Side-chain swaps in a minibinder against a Rhodospirillales carrier domain

The target is a carrier domain-containing protein from Rhodospirillales.

Target sequence: MSVPPAPRDLIATALECDPDSLSDESGLGSHPQWDSMGHMAVMLALEAHYGVAISDATIRAYASFPSIRELYASLAPPGPVADGG

Starting binder sequence: SRAERRRELEEAAERYPSLLVLAEEFFIDLLRDINRSIEIYRARAEAGDGEAARTLRELLRRRARLYRQYRKYVREVTERLARVRRELAEVNQ

Backbone model:
């Protein structure tokens, strides 16, 4: 498992947008690339990289740049080698 | 444990198909909206409105992006589902 990407890079890759276009106001419906399909791509990235199961609750909870930064801050520090051991 | 792993796999095997259904609904809605805009701006561009012609080109690029995003999403979720099903078959042996 690689080091998880920071929120700005994770979101920009999922949305295929300029990372610098993301601001504290960015989220579903308030950024041109963050439409409903873009948000589903963000959720796949959160599942893959941050271990978040995709559900109705998490889709709503993580619909903004600040909320995803809070999620990232709550994750355990990068673990030792062979984290699944 | 094996039992915990099986449960996780069974939950994923149920979840991923529902995510495909949801994504298709979002795709259809977004596509409908963008096609309506394309029709409007195409007519204005054909009438000689240069700003409309630029907007039309942007809309066509956005539609191509929407198709690519949808196909990428479907491919990724389908691949995850296939892996889950293979692993579940192995755990059940």
């Amino acid at each position: 498992m690689s080091v998880p990407p920071a929120p700005r890079d994770l979101i920009a890759t999922a949305l295929e947008c300029d990372p610098d276009s993301l601001s504290d106001e960015s989220g579903l419906g308030s950024h041109p690339q963050w439409d409903s399909m873009g948000h589903m791509a963000v959720m796949l990235a959160l599942e893959a990289h941050y271990g978040v199961a995709i559900s109705d609750a998490t889709i709503r909870a993580y619909a903004s740049f600040p909320s995803i930064r809070e999620l990232y801050a709550s994750l355990a520090p990068p673990g030792p080698v062979a984290d699944g051991g | 444990s094996r039992a915990e792993r099986r449960r996780e796999l069974e939950e994923a095997a149920e979840r991923y198909p529902s995510l495909l259904v949801l994504a298709e609904e979002f795709f259809i809605d977004l596509l409908r909206d963008i096609n309506r805009s394309i029709e409007i701006y195409r007519a204005r561009a054909e009438a000689g409105d240069g700003e409309a012609a630029r907007t039309l080109r942007e809309l066509l690029r956005r539609r191509a992006r929407l198709y690519r995003q949808y196909r990428k999403y479907v491919r990724e979720v389908t691949e995850r589902l296939a892996r889950v099903r293979r692993e579940l078959a192995e755990v059940n042996q």

The structures and binding effects described here, however plausible, are computed and have not been measured.

The starting binder is the first working design. What does the swap R80M, in its second helix, do?

Prediction: The candidate is predicted to bind more weakly. R80 forms a salt bridge with target E47, hydrogen bonds to the backbone of target L44 and rests against that leucine. Methionine keeps only the nonpolar contact, which suggests that the charged tip of arginine matters.

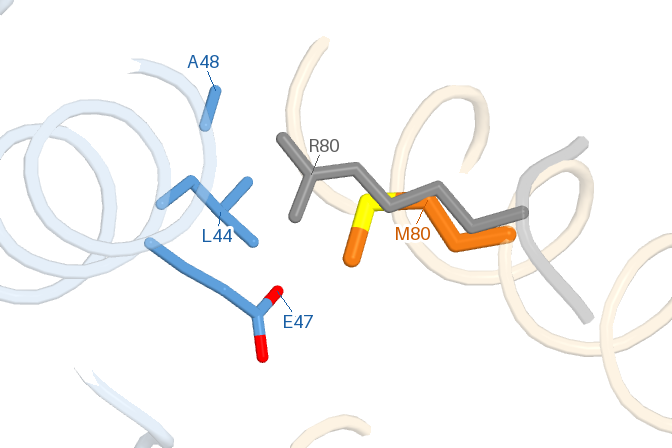
R80M beside target L44, E47 and A48, with the old side chain gray, the new one orange and target residues blue. Here and below, any dashes link polar atoms that lie close in one sampled model; the description keeps to bonds found in a majority of the models.

How does Y16Q/L66I/R68K/R80W, spanning both helices, compare?

Prediction: It ranks far worse. In the working design, Y16 and R80 engage target E47, L66 lies against target M37, and R68 pairs with target E16. The candidate cannot be placed reliably, so its contacts are unknown and no single swap can be blamed.

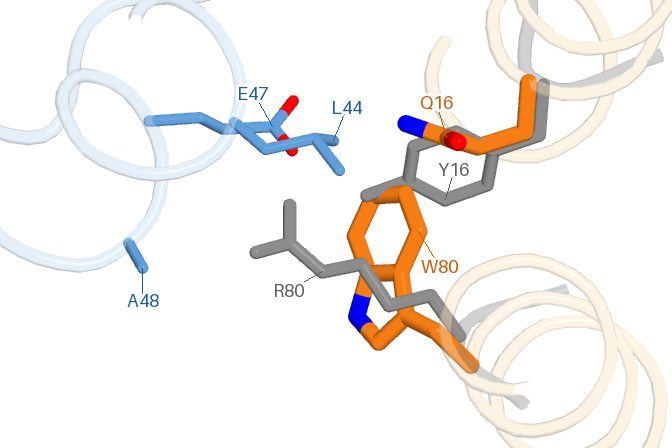
R80W and Y16Q laid onto the earlier design's pose, near target L44, E47 and A48.

What follows from L30V in the first helix?

Prediction: Predicted affinity decreases sharply. L30 touches target D35 and M37, whereas the shorter valine reaches only D35. Binder F26 also loses M37, and Y16 and R65 lose contacts farther away. Leucine's reach probably helps seat the binder around this methionine.

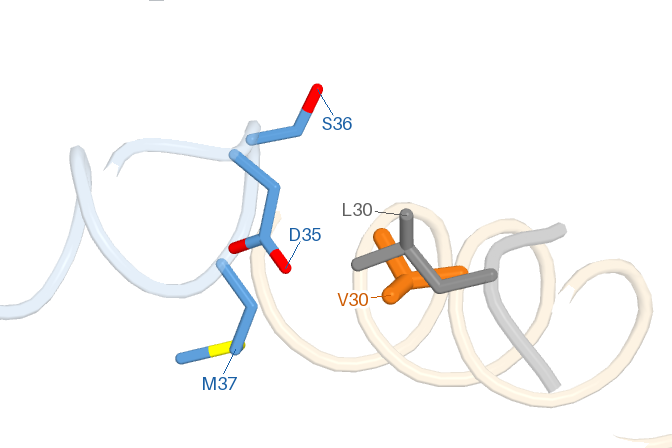
L30V with target D35, S36 and M37.

What about I28E, also in the first helix?

Prediction: The swap is favored by the calculation, and the working design now carries E28. Neither isoleucine nor glutamate makes steady contact with the target, so the contacts do not explain the gain. A charged side chain may simply suit this position away from the interface.

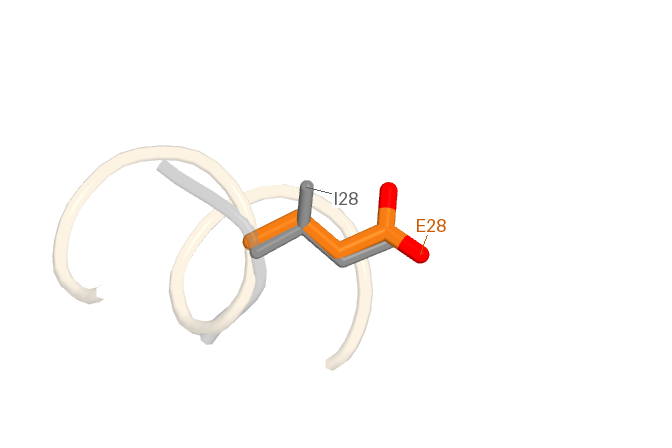
I28E, with no target residue close enough to be drawn.

How does F27Y/R65H/R68E/Y73F fare?

Prediction: This combination is predicted to be deleterious. Binder position 27 still only grazes target M37, and F73 keeps tyrosine's contacts with target M37, M40 and L44. Position 65 trades contact with target Q33 for a hydrogen bond to target E16, while position 68 loses its salt bridge to E16. Reversing a charge near that glutamate is a plausible cost, though it is not tested alone.

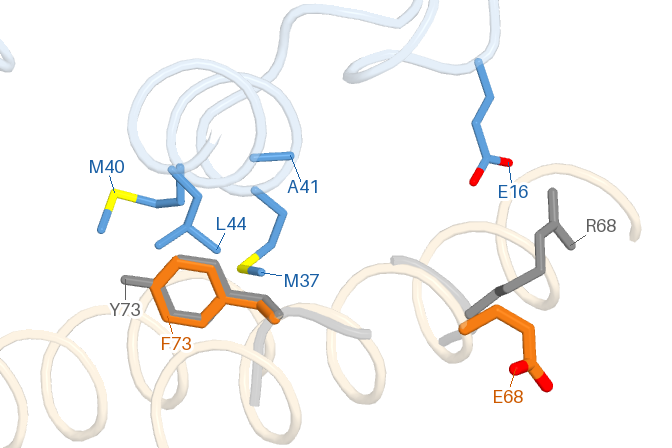
Y73F and R68E with target E16, M37, M40, A41 and L44.

What happens with R80F?

Prediction: The calculation strongly disfavors it, and yields no dependable binding pose. Phenylalanine can supply neither arginine's salt bridge to target E47 nor its hydrogen bond to the L44 backbone. As with methionine, nonpolar bulk seems a poor substitute for the charge.

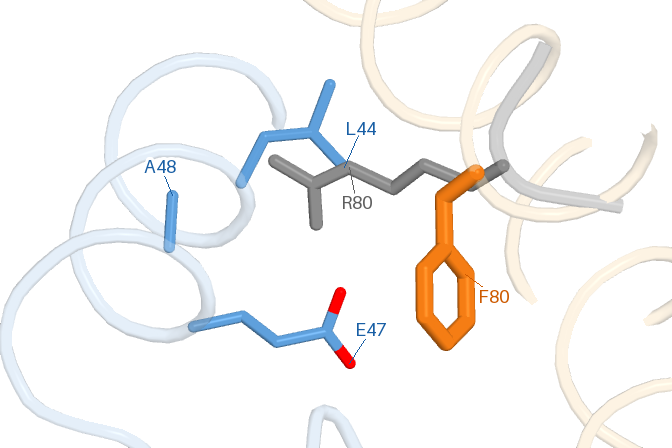
R80F laid onto the earlier design's pose, near target L44, E47 and A48.

What is the effect of F26N in the first helix?

Prediction: It is predicted to be neutral, and the working design stays as it is. F26 covers target S36, M37 and M40, while the small, polar asparagine touches only S36. The ring apparently adds little overall, despite its contact with the methionines.

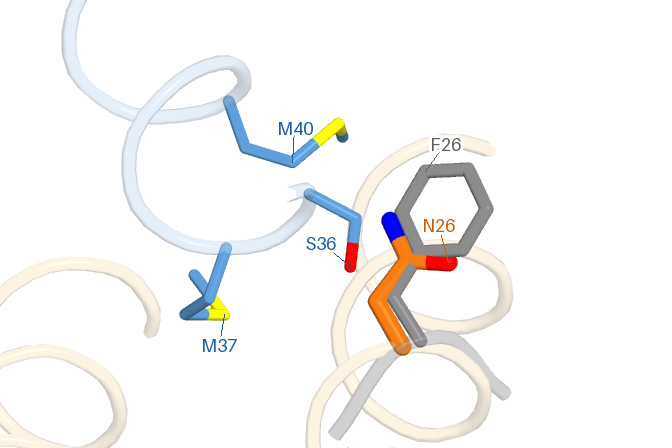
F26N with target S36, M37 and M40.

How does K72T, in the second helix, compare?

Prediction: Predicted affinity is about unchanged, and the swap is not adopted. K72 forms a salt bridge with target E16 in the starting binder, but only brushes it in the working design. Threonine has no steady target contact, so there seems to have been little left to lose.

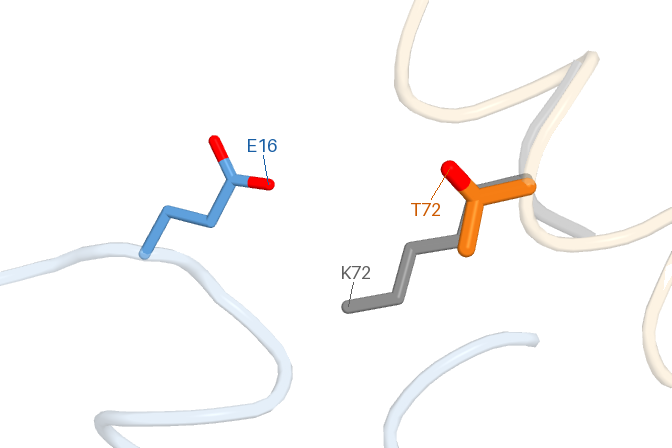
K72T with target E16.

What does Y73F do on its own?

Prediction: The candidate ranks about the same, so Y73 stays for now. Both rings lie against target M37, M40 and L44. On this nonpolar patch the hydroxyl appears dispensable, and the decline with F27Y/R65H/R68E/Y73F more likely involves the other swaps.

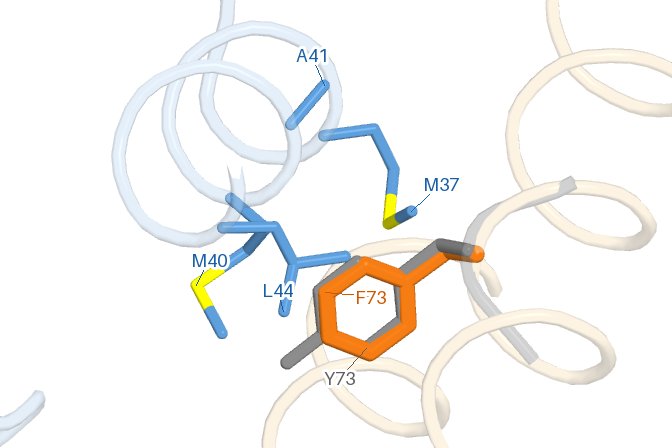
Y73F with target M37, M40, A41 and L44.

What comes of E76V in the second helix?

Prediction: The binder is predicted to bind more weakly. E76 rests against target L44, which valine hardly reaches. Although glutamate is charged, its methylene groups can cover a nonpolar neighbor, so length may count for more here than hydrophobicity.

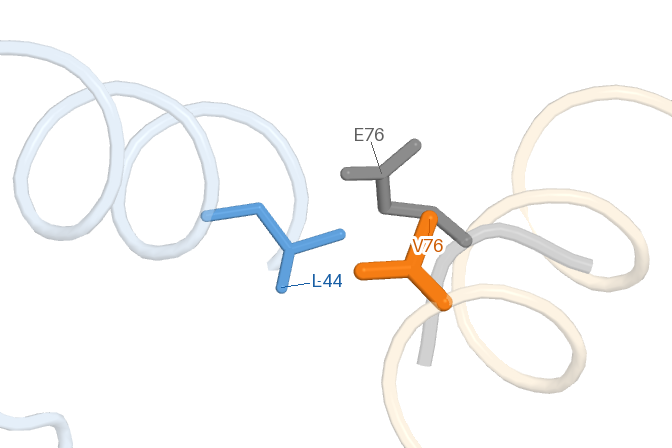
E76V with target L44.

How does A23L/F27Y/R68Y/Y70N perform?

Prediction: It is predicted to be strongly deleterious. Binder L23 adds target M40 to alanine's contact with M37, and position 27 remains marginal. Y68 gives up the salt bridge to target E16, and N70 largely loses tyrosine's contact with M37. Elsewhere, binder R15, L19 and Y73 gain contacts, but Y73 loses M40. The losses may outweigh the gains, or leucine may crowd the methionines; the effects cannot be separated.

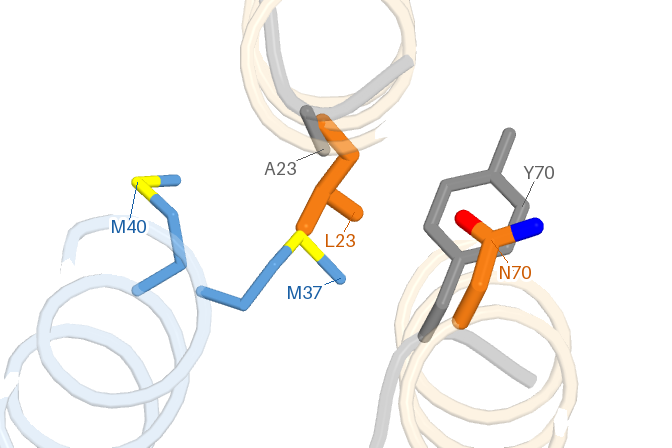
A23L and Y70N with target M37 and M40.

What happens when L19A/F26N/K72T/Y73F are made together?

Prediction: Predicted affinity increases, and all four swaps join E28 in the working design. L19 lies against target I54, whereas A19 only skims I54 and M40. N26 keeps just target S36, T72 lightly touches target L44, and F73 retains the nonpolar patch. Binder R65 gains contact with target E16, and Q69 with A41, while V77 loosens from L44 and R80 loses its backbone hydrogen bond.

Smaller side chains may let the helices settle differently. Three of these swaps are neutral alone, but L19A is not tested alone, so the gain belongs to the combination.

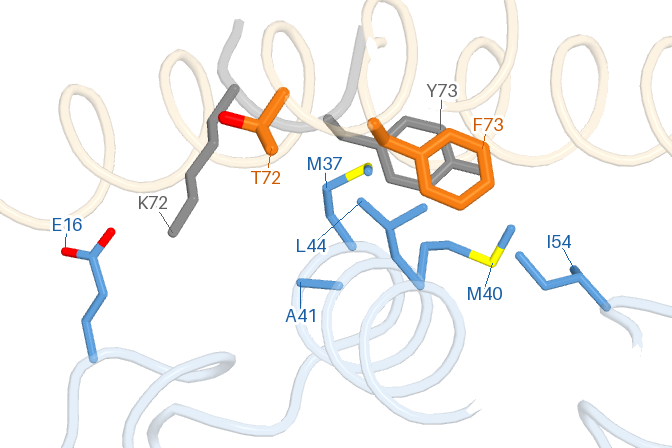
Y73F and K72T with target E16, M37, M40, A41, L44 and I54.

In this new setting, what does R80V do?

Prediction: It ranks far worse. R80 now contributes only its salt bridge to target E47, and with the short, uncharged valine no credible pose emerges. Every replacement tried here removes the positive charge, so that pairing is the likeliest common explanation.

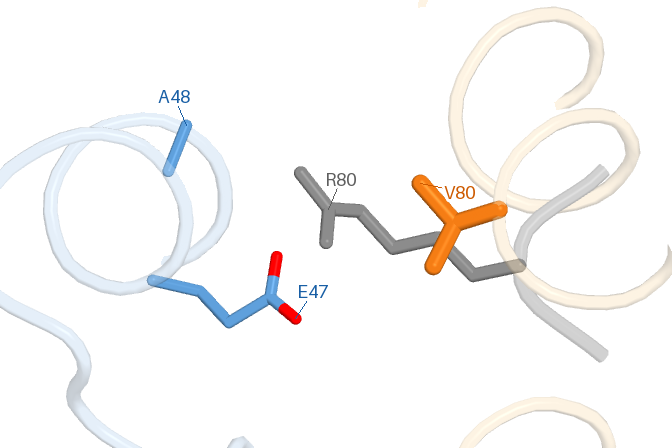
R80V with target E47 and A48.

How does L22Y, in the first helix, fare?

Prediction: The swap is disfavored by the calculation. Tyrosine keeps leucine's contact with target M40 and also reaches I59, but neighboring binder A23 loses target M37. The larger ring may nudge the helix away from the methionine, offsetting the added contact.

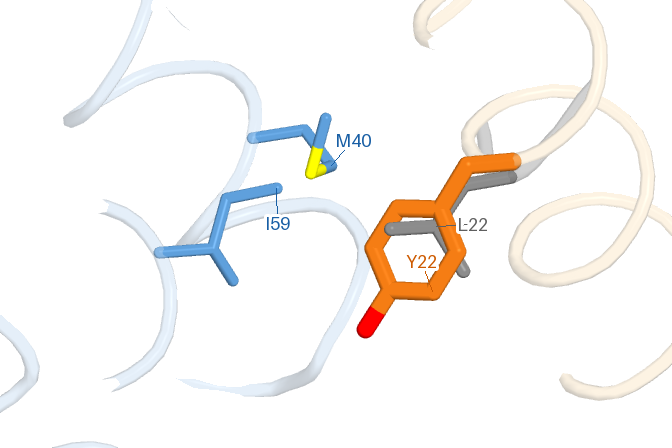
L22Y with target M40 and I59.

What is the result of F27W/L30E/E76D/V77Y?

Prediction: The candidate is predicted to bind much more weakly. The binder shifts, and none of the new residues touches the target steadily. L30's contacts with target D35, S36 and M37 disappear, as do E76's with L44 and the light contacts of F27 and V77. Binder Y16 also loses target E47, and L22 loses M40. Glutamate near target D35 could be repelled, though any of these swaps may contribute.

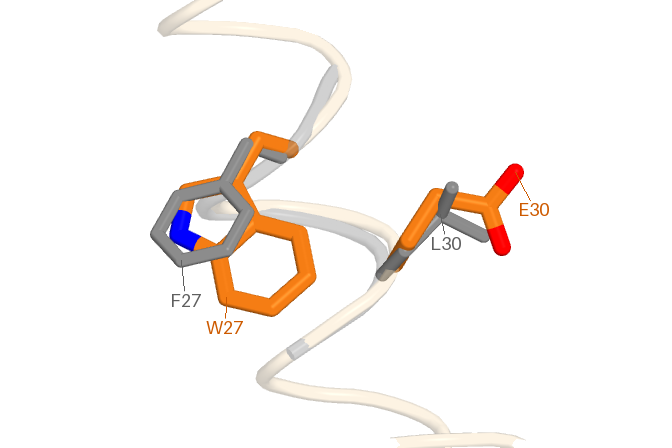
L30E and F27W with the old binder laid onto the new pose, and no target residue close enough to be drawn.

How does A23K/L30M/L66E/V77S compare?

Prediction: Predicted affinity decreases greatly, and the binder's placement becomes uncertain. Binder A23, L30 and L66 all border target M37 in the working design, while V77 just grazes L44. Putting charges beside a nonpolar methionine is a likely penalty, but the individual effects are unresolved.

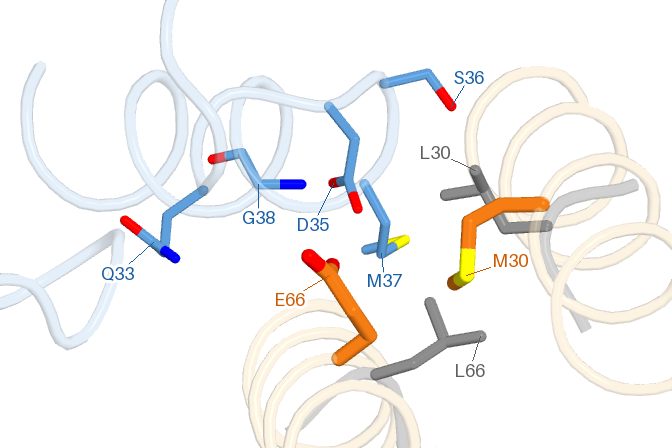
L30M and L66E laid onto the earlier design's pose, near target Q33, D35, S36, M37 and G38.

What does R15F, in the first helix, do?

Prediction: The calculation disfavors it heavily. R15 forms a salt bridge with target E47, touches A53 and hydrogen bonds to the backbone of I54. Phenylalanine instead lies along target I54, S55, D56 and I59. Binder R80 gains packing against E47 while Y16 loses it. The new surface contact apparently cannot replace arginine's polar bonds.

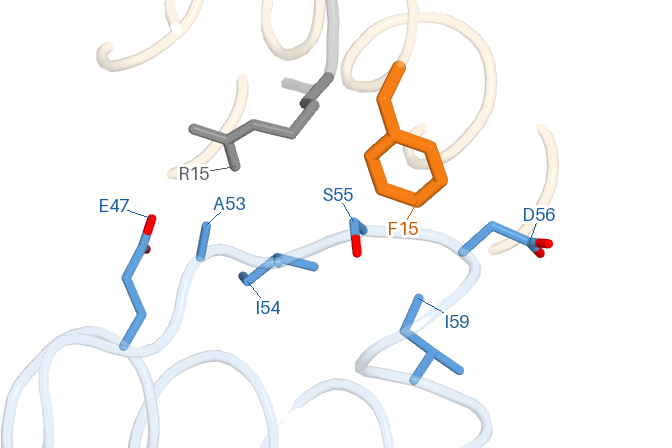
R15F with target E47, A53, I54, S55, D56 and I59.

What follows from F73L in the second helix?

Prediction: It is predicted to be highly deleterious. Leucine keeps target M40 and L44 but misses M37. Binder A23 also loses M37, R65 loses target E16, and Q69 loses its hydrogen bond to the backbone of target A14. Since tyrosine and phenylalanine perform alike, an aromatic ring's breadth seems necessary to span this patch.

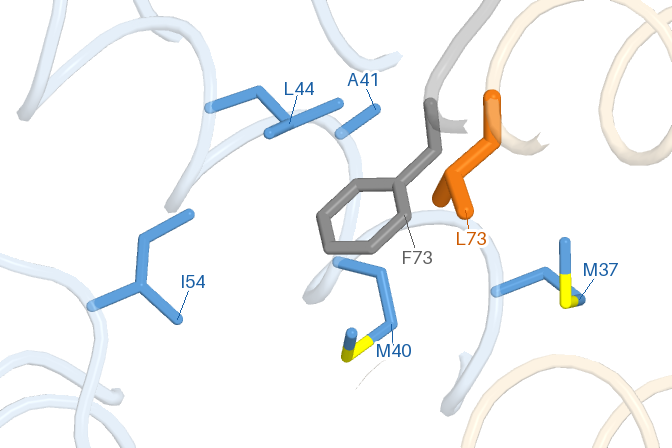
F73L with target M37, M40, A41, L44 and I54.

The best design overall is the starting binder with L19A/F26N/I28E/K72T/Y73F. It ranks far better than the start, and its interface is modelled with confidence.

Final binder sequence: SRAERRRELEEAAERYPSALVLAEENFEDLLRDINRSIEIYRARAEAGDGEAARTLRELLRRRARLYRQYRTFVREVTERLARVRRELAEVNQ

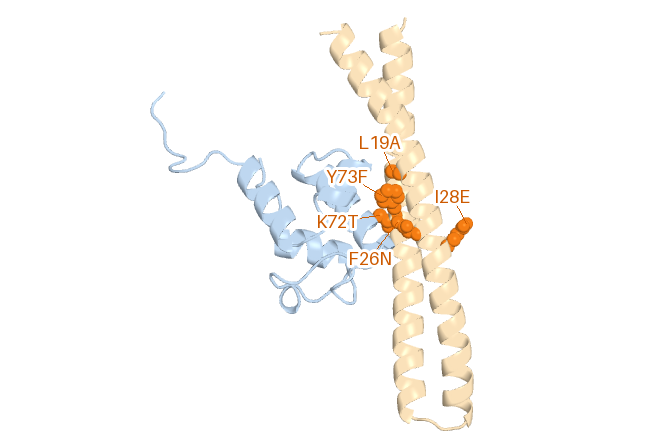
The whole final complex, with the target pale blue, the binder pale orange and the side chains that differ from the start as orange spheres.

For this target, the predictions favor a close nonpolar fit over M37, M40 and L44. On the binder, that means an aromatic ring at 73, leucines at 22 and 30, and a side chain as long as glutamate at 76. Binder A23, L66 and Y70 complete the surround of M37, though they are changed only in combinations.

Around that patch, the predictions favor arginines at binder positions 15 and 80 to pair with target E47, with Y16 hydrogen bonding alongside. Binder R68 pairs with target E16 and seems worth keeping, on less direct evidence. Small residues at binder 19, 26 and 72 are favored together with F73, and glutamate is favored at 28, off the interface.

The calculations argue against nonpolar replacements for R15 or R80, valine at 30 or 76, leucine at 73, tyrosine at 22 and, more tentatively, charges beside target M37. Added contact alone does not make a candidate rank better.